User: A phenylalanine sits among methionines and other nonpolar residues on the strands of this target, an Lrp/AsnC ligand binding domain-containing protein from Nitrososphaerota. I have an 86-residue minibinder for that site.

The target sequence is: MNKAFVLLNVKSGYEDSIKDALKKIRGVTISHAIYGKYDFMITMESSTQDELKIDIFALRKMTGVTSTLSMIVIE

The starting binder is: DNRLDGMTPEELQERARELAELLRPIGALVVRMLVSPNVRILSVEVRLLAIPTAKHYVFRVRVRYRNFDRGGRLEERVFPVHVYEN

Computed backbone of the complex, before any changes:
Amino acid sequence: MNKAFVLLNVKSGYEDSIKDALKKIRGVTISHAIYGKYDFMITMESSTQDELKIDIFALRKMTGVTSTLSMIVIE
Amino acid sequence: DNRLDGMTPEELQERARELAELLRPIGALVVRMLVSPNVRILSVEVRLLAIPTAKHYVFRVRVRYRNFDRGGRLEERVFPVHVYEN
Repeated sequence: MNKAFVLLNVKSGYEDSIKDALKKIRGVTISHAIYGKYDFMITMESSTQDELKIDIFALRKMTGVTSTLSMIVIE
Repeated sequence: DNRLDGMTPEELQERARELAELLRPIGALVVRMLVSPNVRILSVEVRLLAIPTAKHYVFRVRVRYRNFDRGGRLEERVFPVHVYEN
């Protein structure tokens, strides 16, 4: 099982819509812990690294997401 | 030319240092999630392995900890982390 941790910054006013969209993605857990200059950390799981990368790319394209930092942990 | 995607080696090294600091609490979190919340983190070592592109960094994270579910046994987890910036 492959895990990713994604730090997100969001444009002001988009926090709720982004949280709602994130709740619809399989295997996503939202954390409100603050890491550096980021608003959110999310945890993602998938059976392959390629699936994780696709899911992370989709996160980057969500309206209101201004930056991402993804960390893919290889087991 | 020693630039990678418009960044100098010095800029890449500084960014790598910043990313390594962000990874320290992530390494501890990974151990608490995958092993046990009942651990004492002793050290988190983050070593840069490669910078394939200016937006992609590869690190090795080594976490040493005591596991109180296992009598305070000294344990270690080592894993690579691929960091991508947007």

How do they fit together?

Expert: The structures here are all computed, so every effect on binding is a prediction and none is a measurement. The binder's first helix lies across the target's Phe5, Tyr35, Met41, Leu69 and Met71. Its third strand pairs through backbone hydrogen bonds with the target stretch from Thr68 to Ile74. Each variant is compared with the parent sequence, meaning the best design up to that point.

User: What does F79S do in the binder's third strand?

Expert: Predicted binding is essentially unchanged. Phe79 rests against the target's Val73, while the small, polar serine only grazes Val73 and Ile74. The ring appears to contribute little, and the starting design remains the parent sequence.

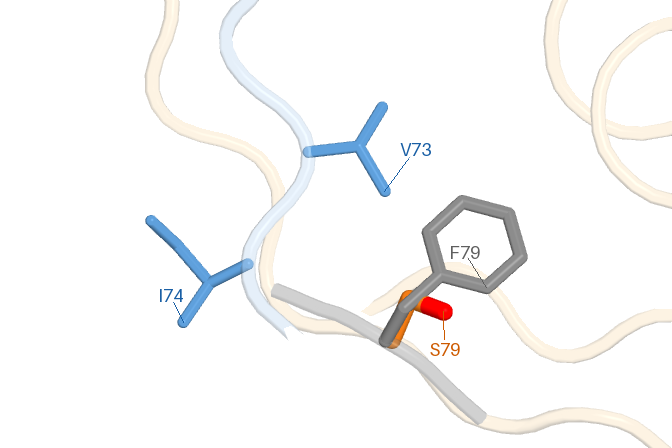
F79S is shown with target Val73 and Ile74, with the old side chain gray, the new one orange and target residues blue. These views use one predicted model apiece and draw its polar contacts as dashes; the text goes by what most predictions agree on, which may be fewer bonds.

User: And E85V, near the end of that strand?

Expert: It makes no real difference to the prediction, so it is not kept. Valine leans on the target's Leu69 just as glutamate does, suggesting that the negative charge is dispensable. Elsewhere, the binder's Leu29 loses contact with target Phe5, at no evident cost.

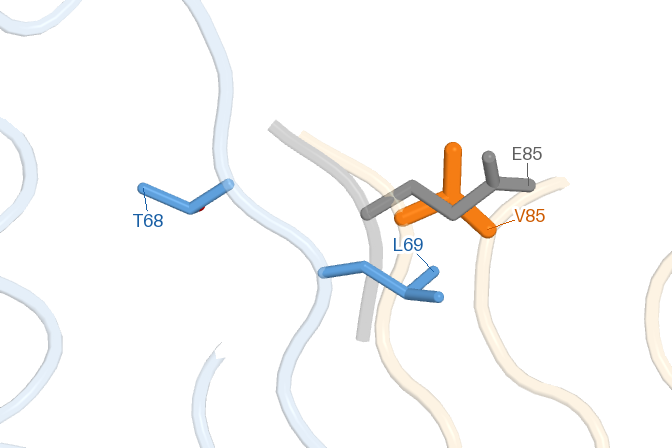
E85V is drawn beside target Thr68 and Leu69.

User: What about E85K at the same position?

Expert: That gives a predicted loss. Lysine still meets target Leu69, but the neighboring binder residue, Asn86, loses its backbone hydrogen bond to target Thr68. Leu29 also leaves Phe5, though it does so harmlessly with valine here. A positive charge may unsettle the end of the strand, which lies near the target's Arg60.

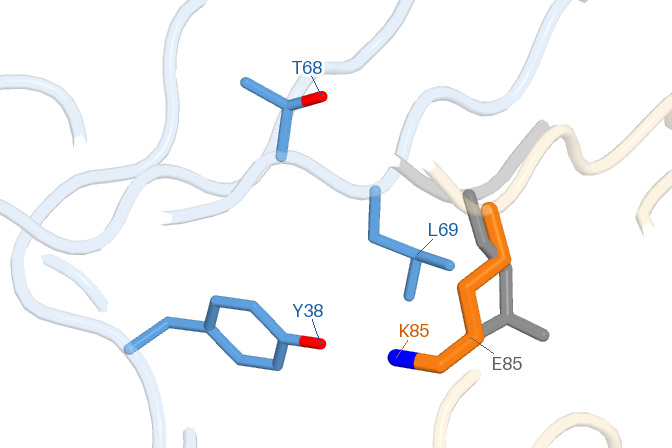
E85K appears with target Tyr38, Thr68 and Leu69.

User: How does L19F fare in the binder's first helix?

Expert: There is neither a predicted gain nor a loss. Leucine and phenylalanine both sit against the target's Leu69, so there seems to be room for a ring but no reward for it. The parent sequence keeps Leu19.

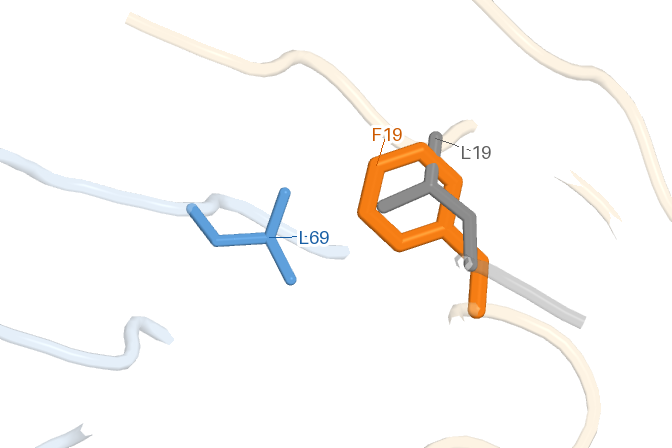
L19F is shown next to target Leu69.

User: And L23F, one turn along?

Expert: A loss is predicted. Both side chains contact the target's Met71, so the contacts alone do not explain it. The rigid ring may fit poorly where the binder's helix and strand converge on that methionine.

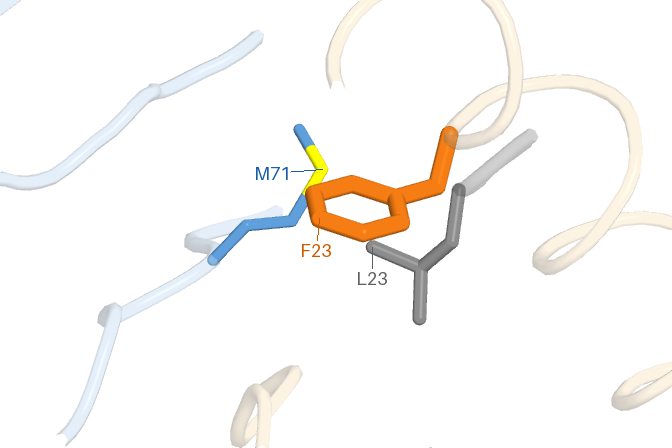
The close-up shows L23F with target Met71.

User: What happens with N86Q, at the binder's C-terminus?

Expert: The prediction holds level, and Asn86 stays. Glutamine preserves both the contact with the target's Arg60 and the backbone hydrogen bond to Thr68. This loop position appears to accept a polar amide of either length.

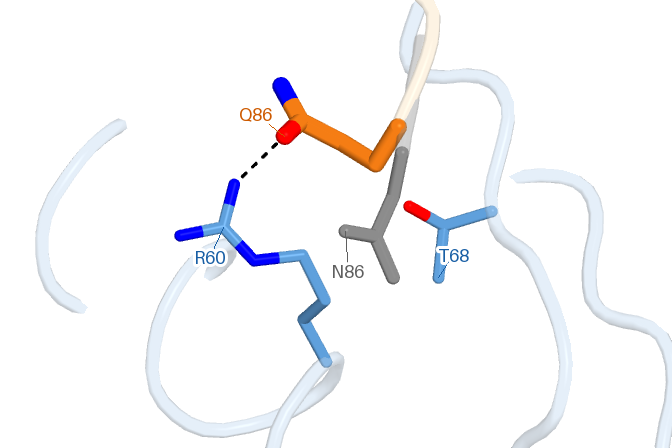
N86Q is drawn with target Arg60 and Thr68.

User: What does L29M do in the first helix?

Expert: It is predicted to be neutral and is not carried forward. Methionine lies against the target's Phe5 and Met41, as leucine does. It is nonpolar, flexible and similar in size, which probably lets it fill the same space.

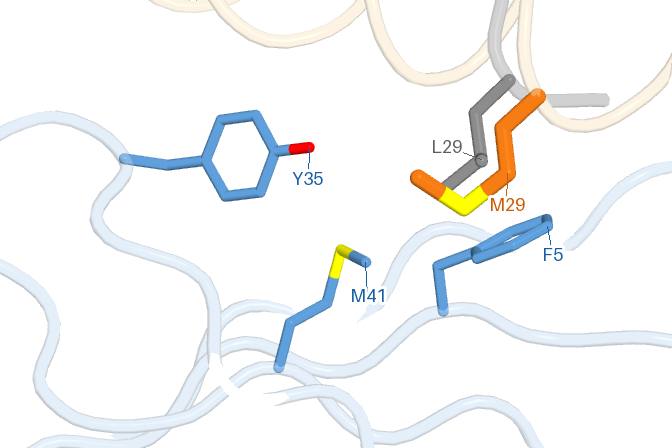
L29M appears alongside target Phe5, Tyr35 and Met41.

User: And L29F?

Expert: This variant shows a predicted loss. The ring keeps target Met41 but gives up Phe5. Other contacts go too: binder Ile26 leaves Phe5, Phe79 leaves target Val73, and Pro80 loses its backbone hydrogen bond to target Ile74. Such scattered changes suggest that the bulkier side chain shifts the binder on the surface.

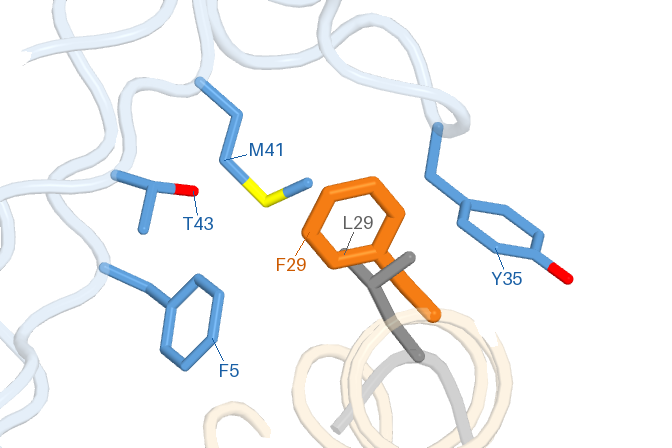
L29F is shown among target Phe5, Tyr35, Met41 and Thr43.

User: Back at the C-terminus, what about N86I?

Expert: The result is a predicted loss. Isoleucine still touches the target's Arg60, but the backbone hydrogen bond to Thr68 disappears. Since both amides preserve that bond, a branched, nonpolar side chain may hold the terminal backbone in a less suitable position.

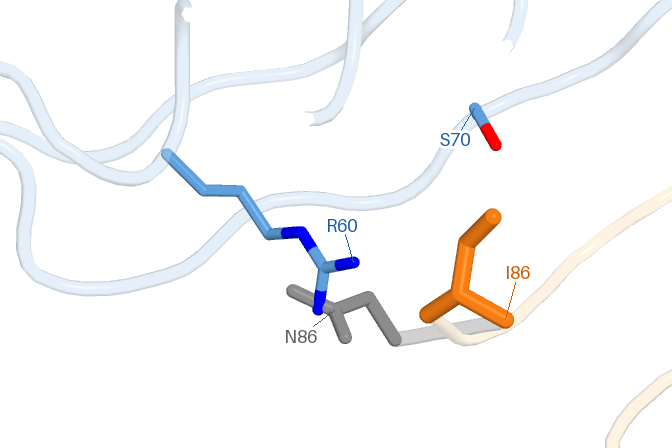
N86I is shown with target Arg60 and Ser70, with the old binder laid onto the new pose.

User: How does L29D compare with the parent sequence?

Expert: It comes out as a predicted loss. Leu29 covers part of the target's Phe5 and Met41, whereas aspartate makes no lasting contact with the target. A short, charged side chain is costly to strip of water and has little to offer a nonpolar patch.

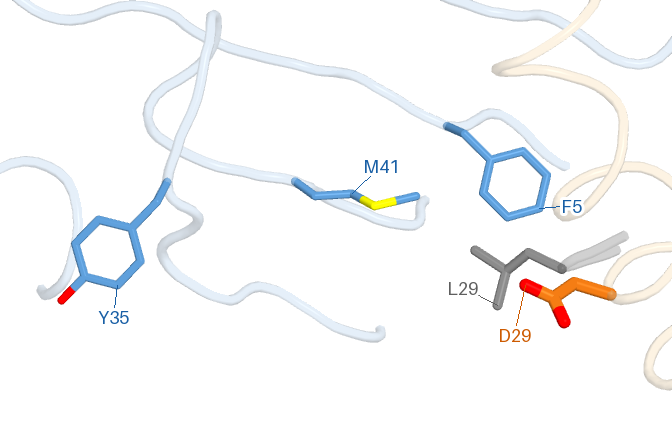
L29D is drawn near target Phe5, Tyr35 and Met41.

User: What about I26W, in the same helix?

Expert: The predicted loss is large. Ile26 nestles among the target's Phe5, Tyr35 and Met71, in the middle of the nonpolar face. With tryptophan, the binder cannot be placed reliably, so there are no trustworthy new contacts to describe. The double ring is probably too big for this space.

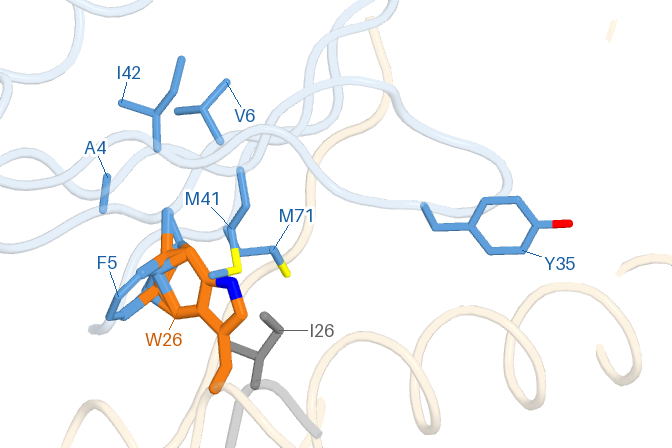
I26W appears with target Ala4, Phe5, Val6, Tyr35, Met41, Ile42 and Met71.

User: And Y84K, in the third strand?

Expert: Here the models predict a loss. Tyr84 hydrogen-bonds to the target's Ser70 through its backbone and lies against Ile72. Lysine loses these interactions and only brushes Thr68, while binder Asn86 loses its backbone bond to Thr68. In the helix, Ile26 and Leu29 leave target Phe5, and Ile26 picks up Leu7. The tyrosine may help seat the strand, and with it the rest of the binder.

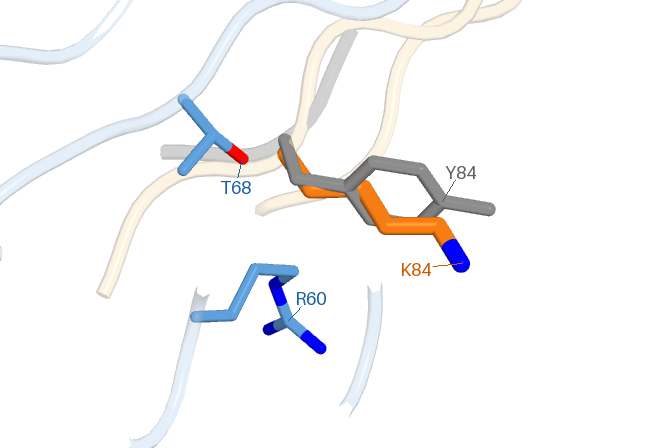
Y84K is shown with target Arg60 and Thr68, with the old binder laid onto the new pose.

User: What does R15K do, early in the first helix?

Expert: No appreciable change is predicted, so Arg15 remains. Arginine only skims the target's Tyr38 and Leu69, and lysine has no consistent contact, so little seems to be at stake. Farther away, binder Leu34 gains a contact with target Glu75.

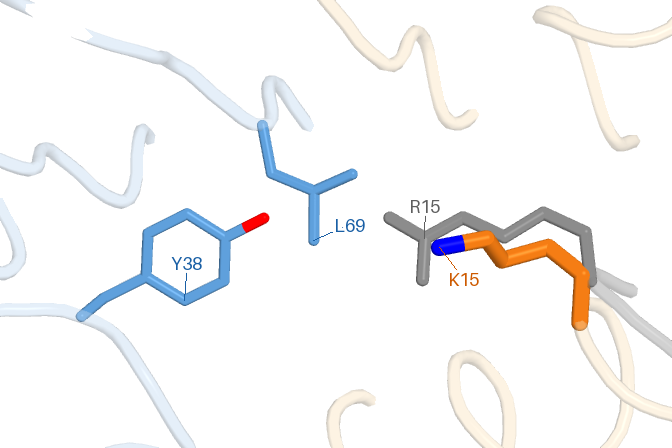
R15K is drawn beside target Tyr38 and Leu69.

User: And L23A?

Expert: Predicted binding stays about where it is, and the parent sequence stands. Leucine rests on the target's Met71, which alanine scarcely reaches. Taken with L23F, this suggests that position 23 tolerates losing bulk better than gaining it.

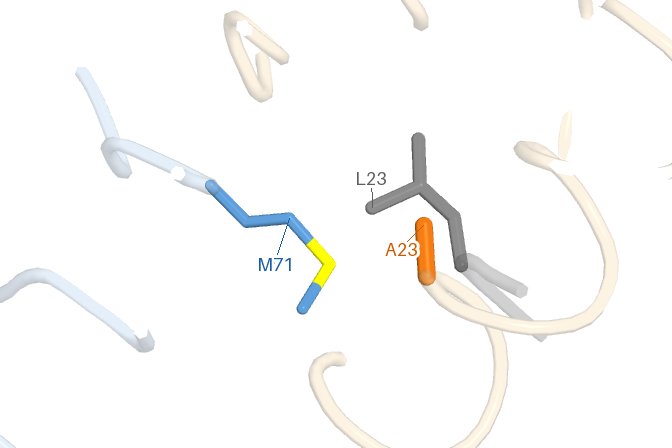
L23A is shown next to target Met71.

User: What happens with P80S, in the third strand?

Expert: It brings a large predicted gain and becomes the parent sequence. Serine keeps the backbone hydrogen bond to the target's Ile74, while proline's side-chain contact with that residue goes. Binder Leu34 gains a contact with target Glu75, but that also happens in the neutral R15K, so the contacts do not readily explain the gain. Proline restricts the backbone and lacks an amide hydrogen, and replacing it may let the strand pair more comfortably.

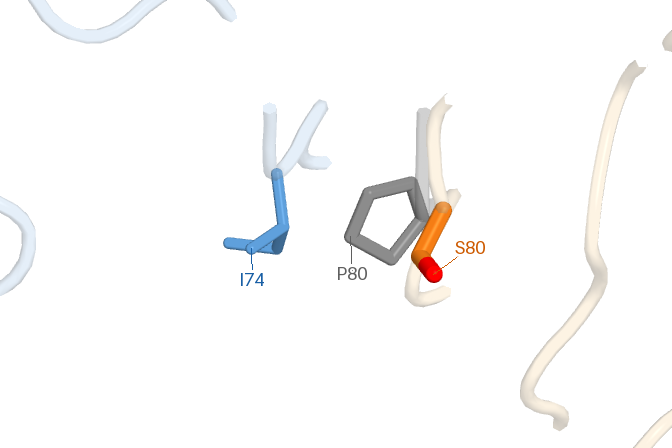
P80S is drawn with target Ile74.

User: With Ser80 in place, what does L34K do in the first helix?

Expert: It gives a predicted gain and is carried forward. Leu34 lies against the target's Lys3 and Glu75. Lysine keeps those contacts, adds a salt bridge to Glu75 and hydrogen-bonds to the backbone of target Met1. Its long chain and charged tip seem to suit this polar rim, evidently outweighing the lost contact between binder Val30 and target Val73.

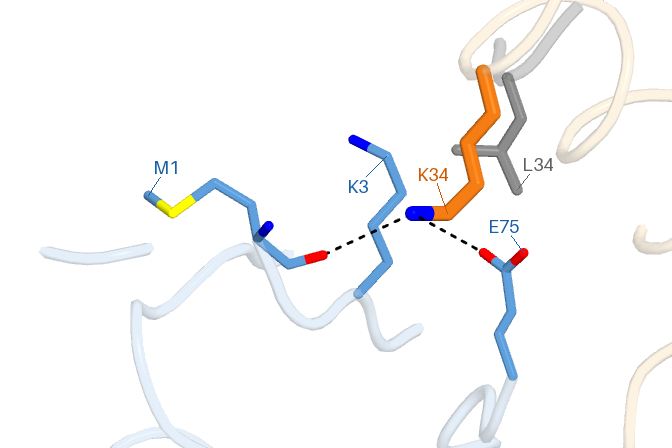
L34K appears with target Met1, Lys3 and Glu75.

User: Which design comes out best overall?

Expert: It is P80S+L34K, with a large predicted gain over the start and a confidently modeled interface.

Its sequence is: DNRLDGMTPEELQERARELAELLRPIGALVVRMKVSPNVRILSVEVRLLAIPTAKHYVFRVRVRYRNFDRGGRLEERVFSVHVYEN

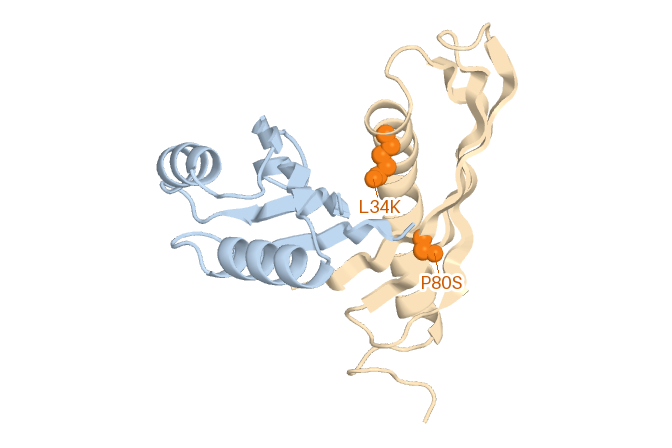
The whole final complex is shown with the target pale blue, the binder pale orange and the side chains that differ from the start as orange spheres.

User: So what does this target want from a binder?

Expert: The predictions favor a strand that pairs along the target's edge, with binder Ser80, His82, Tyr84 and Asn86 bonding to the backbones of Ile74, Ile72, Ser70 and Thr68. They favor serine over proline at 80, tyrosine over lysine at 84, and a polar amide over isoleucine at 86. Position 85 accepts glutamate or valine, but lysine is best avoided.

On the nonpolar face, they favor moderately sized hydrophobic side chains, with isoleucine at 26 and leucine or methionine at 29 covering target Phe5. Binder Val30 and Met33 also meet Phe5, and Val81 and Val83 meet Met71, though no variant tests them. Large rings at 23, 26 and 29 bring predicted losses, as does aspartate at 29, while positions 15, 19 and 79 tolerate the substitutions tried.

At the polar rim, the predictions favor lysine at binder position 34, where its positive charge can reach the target's Glu75 and the backbone of Met1.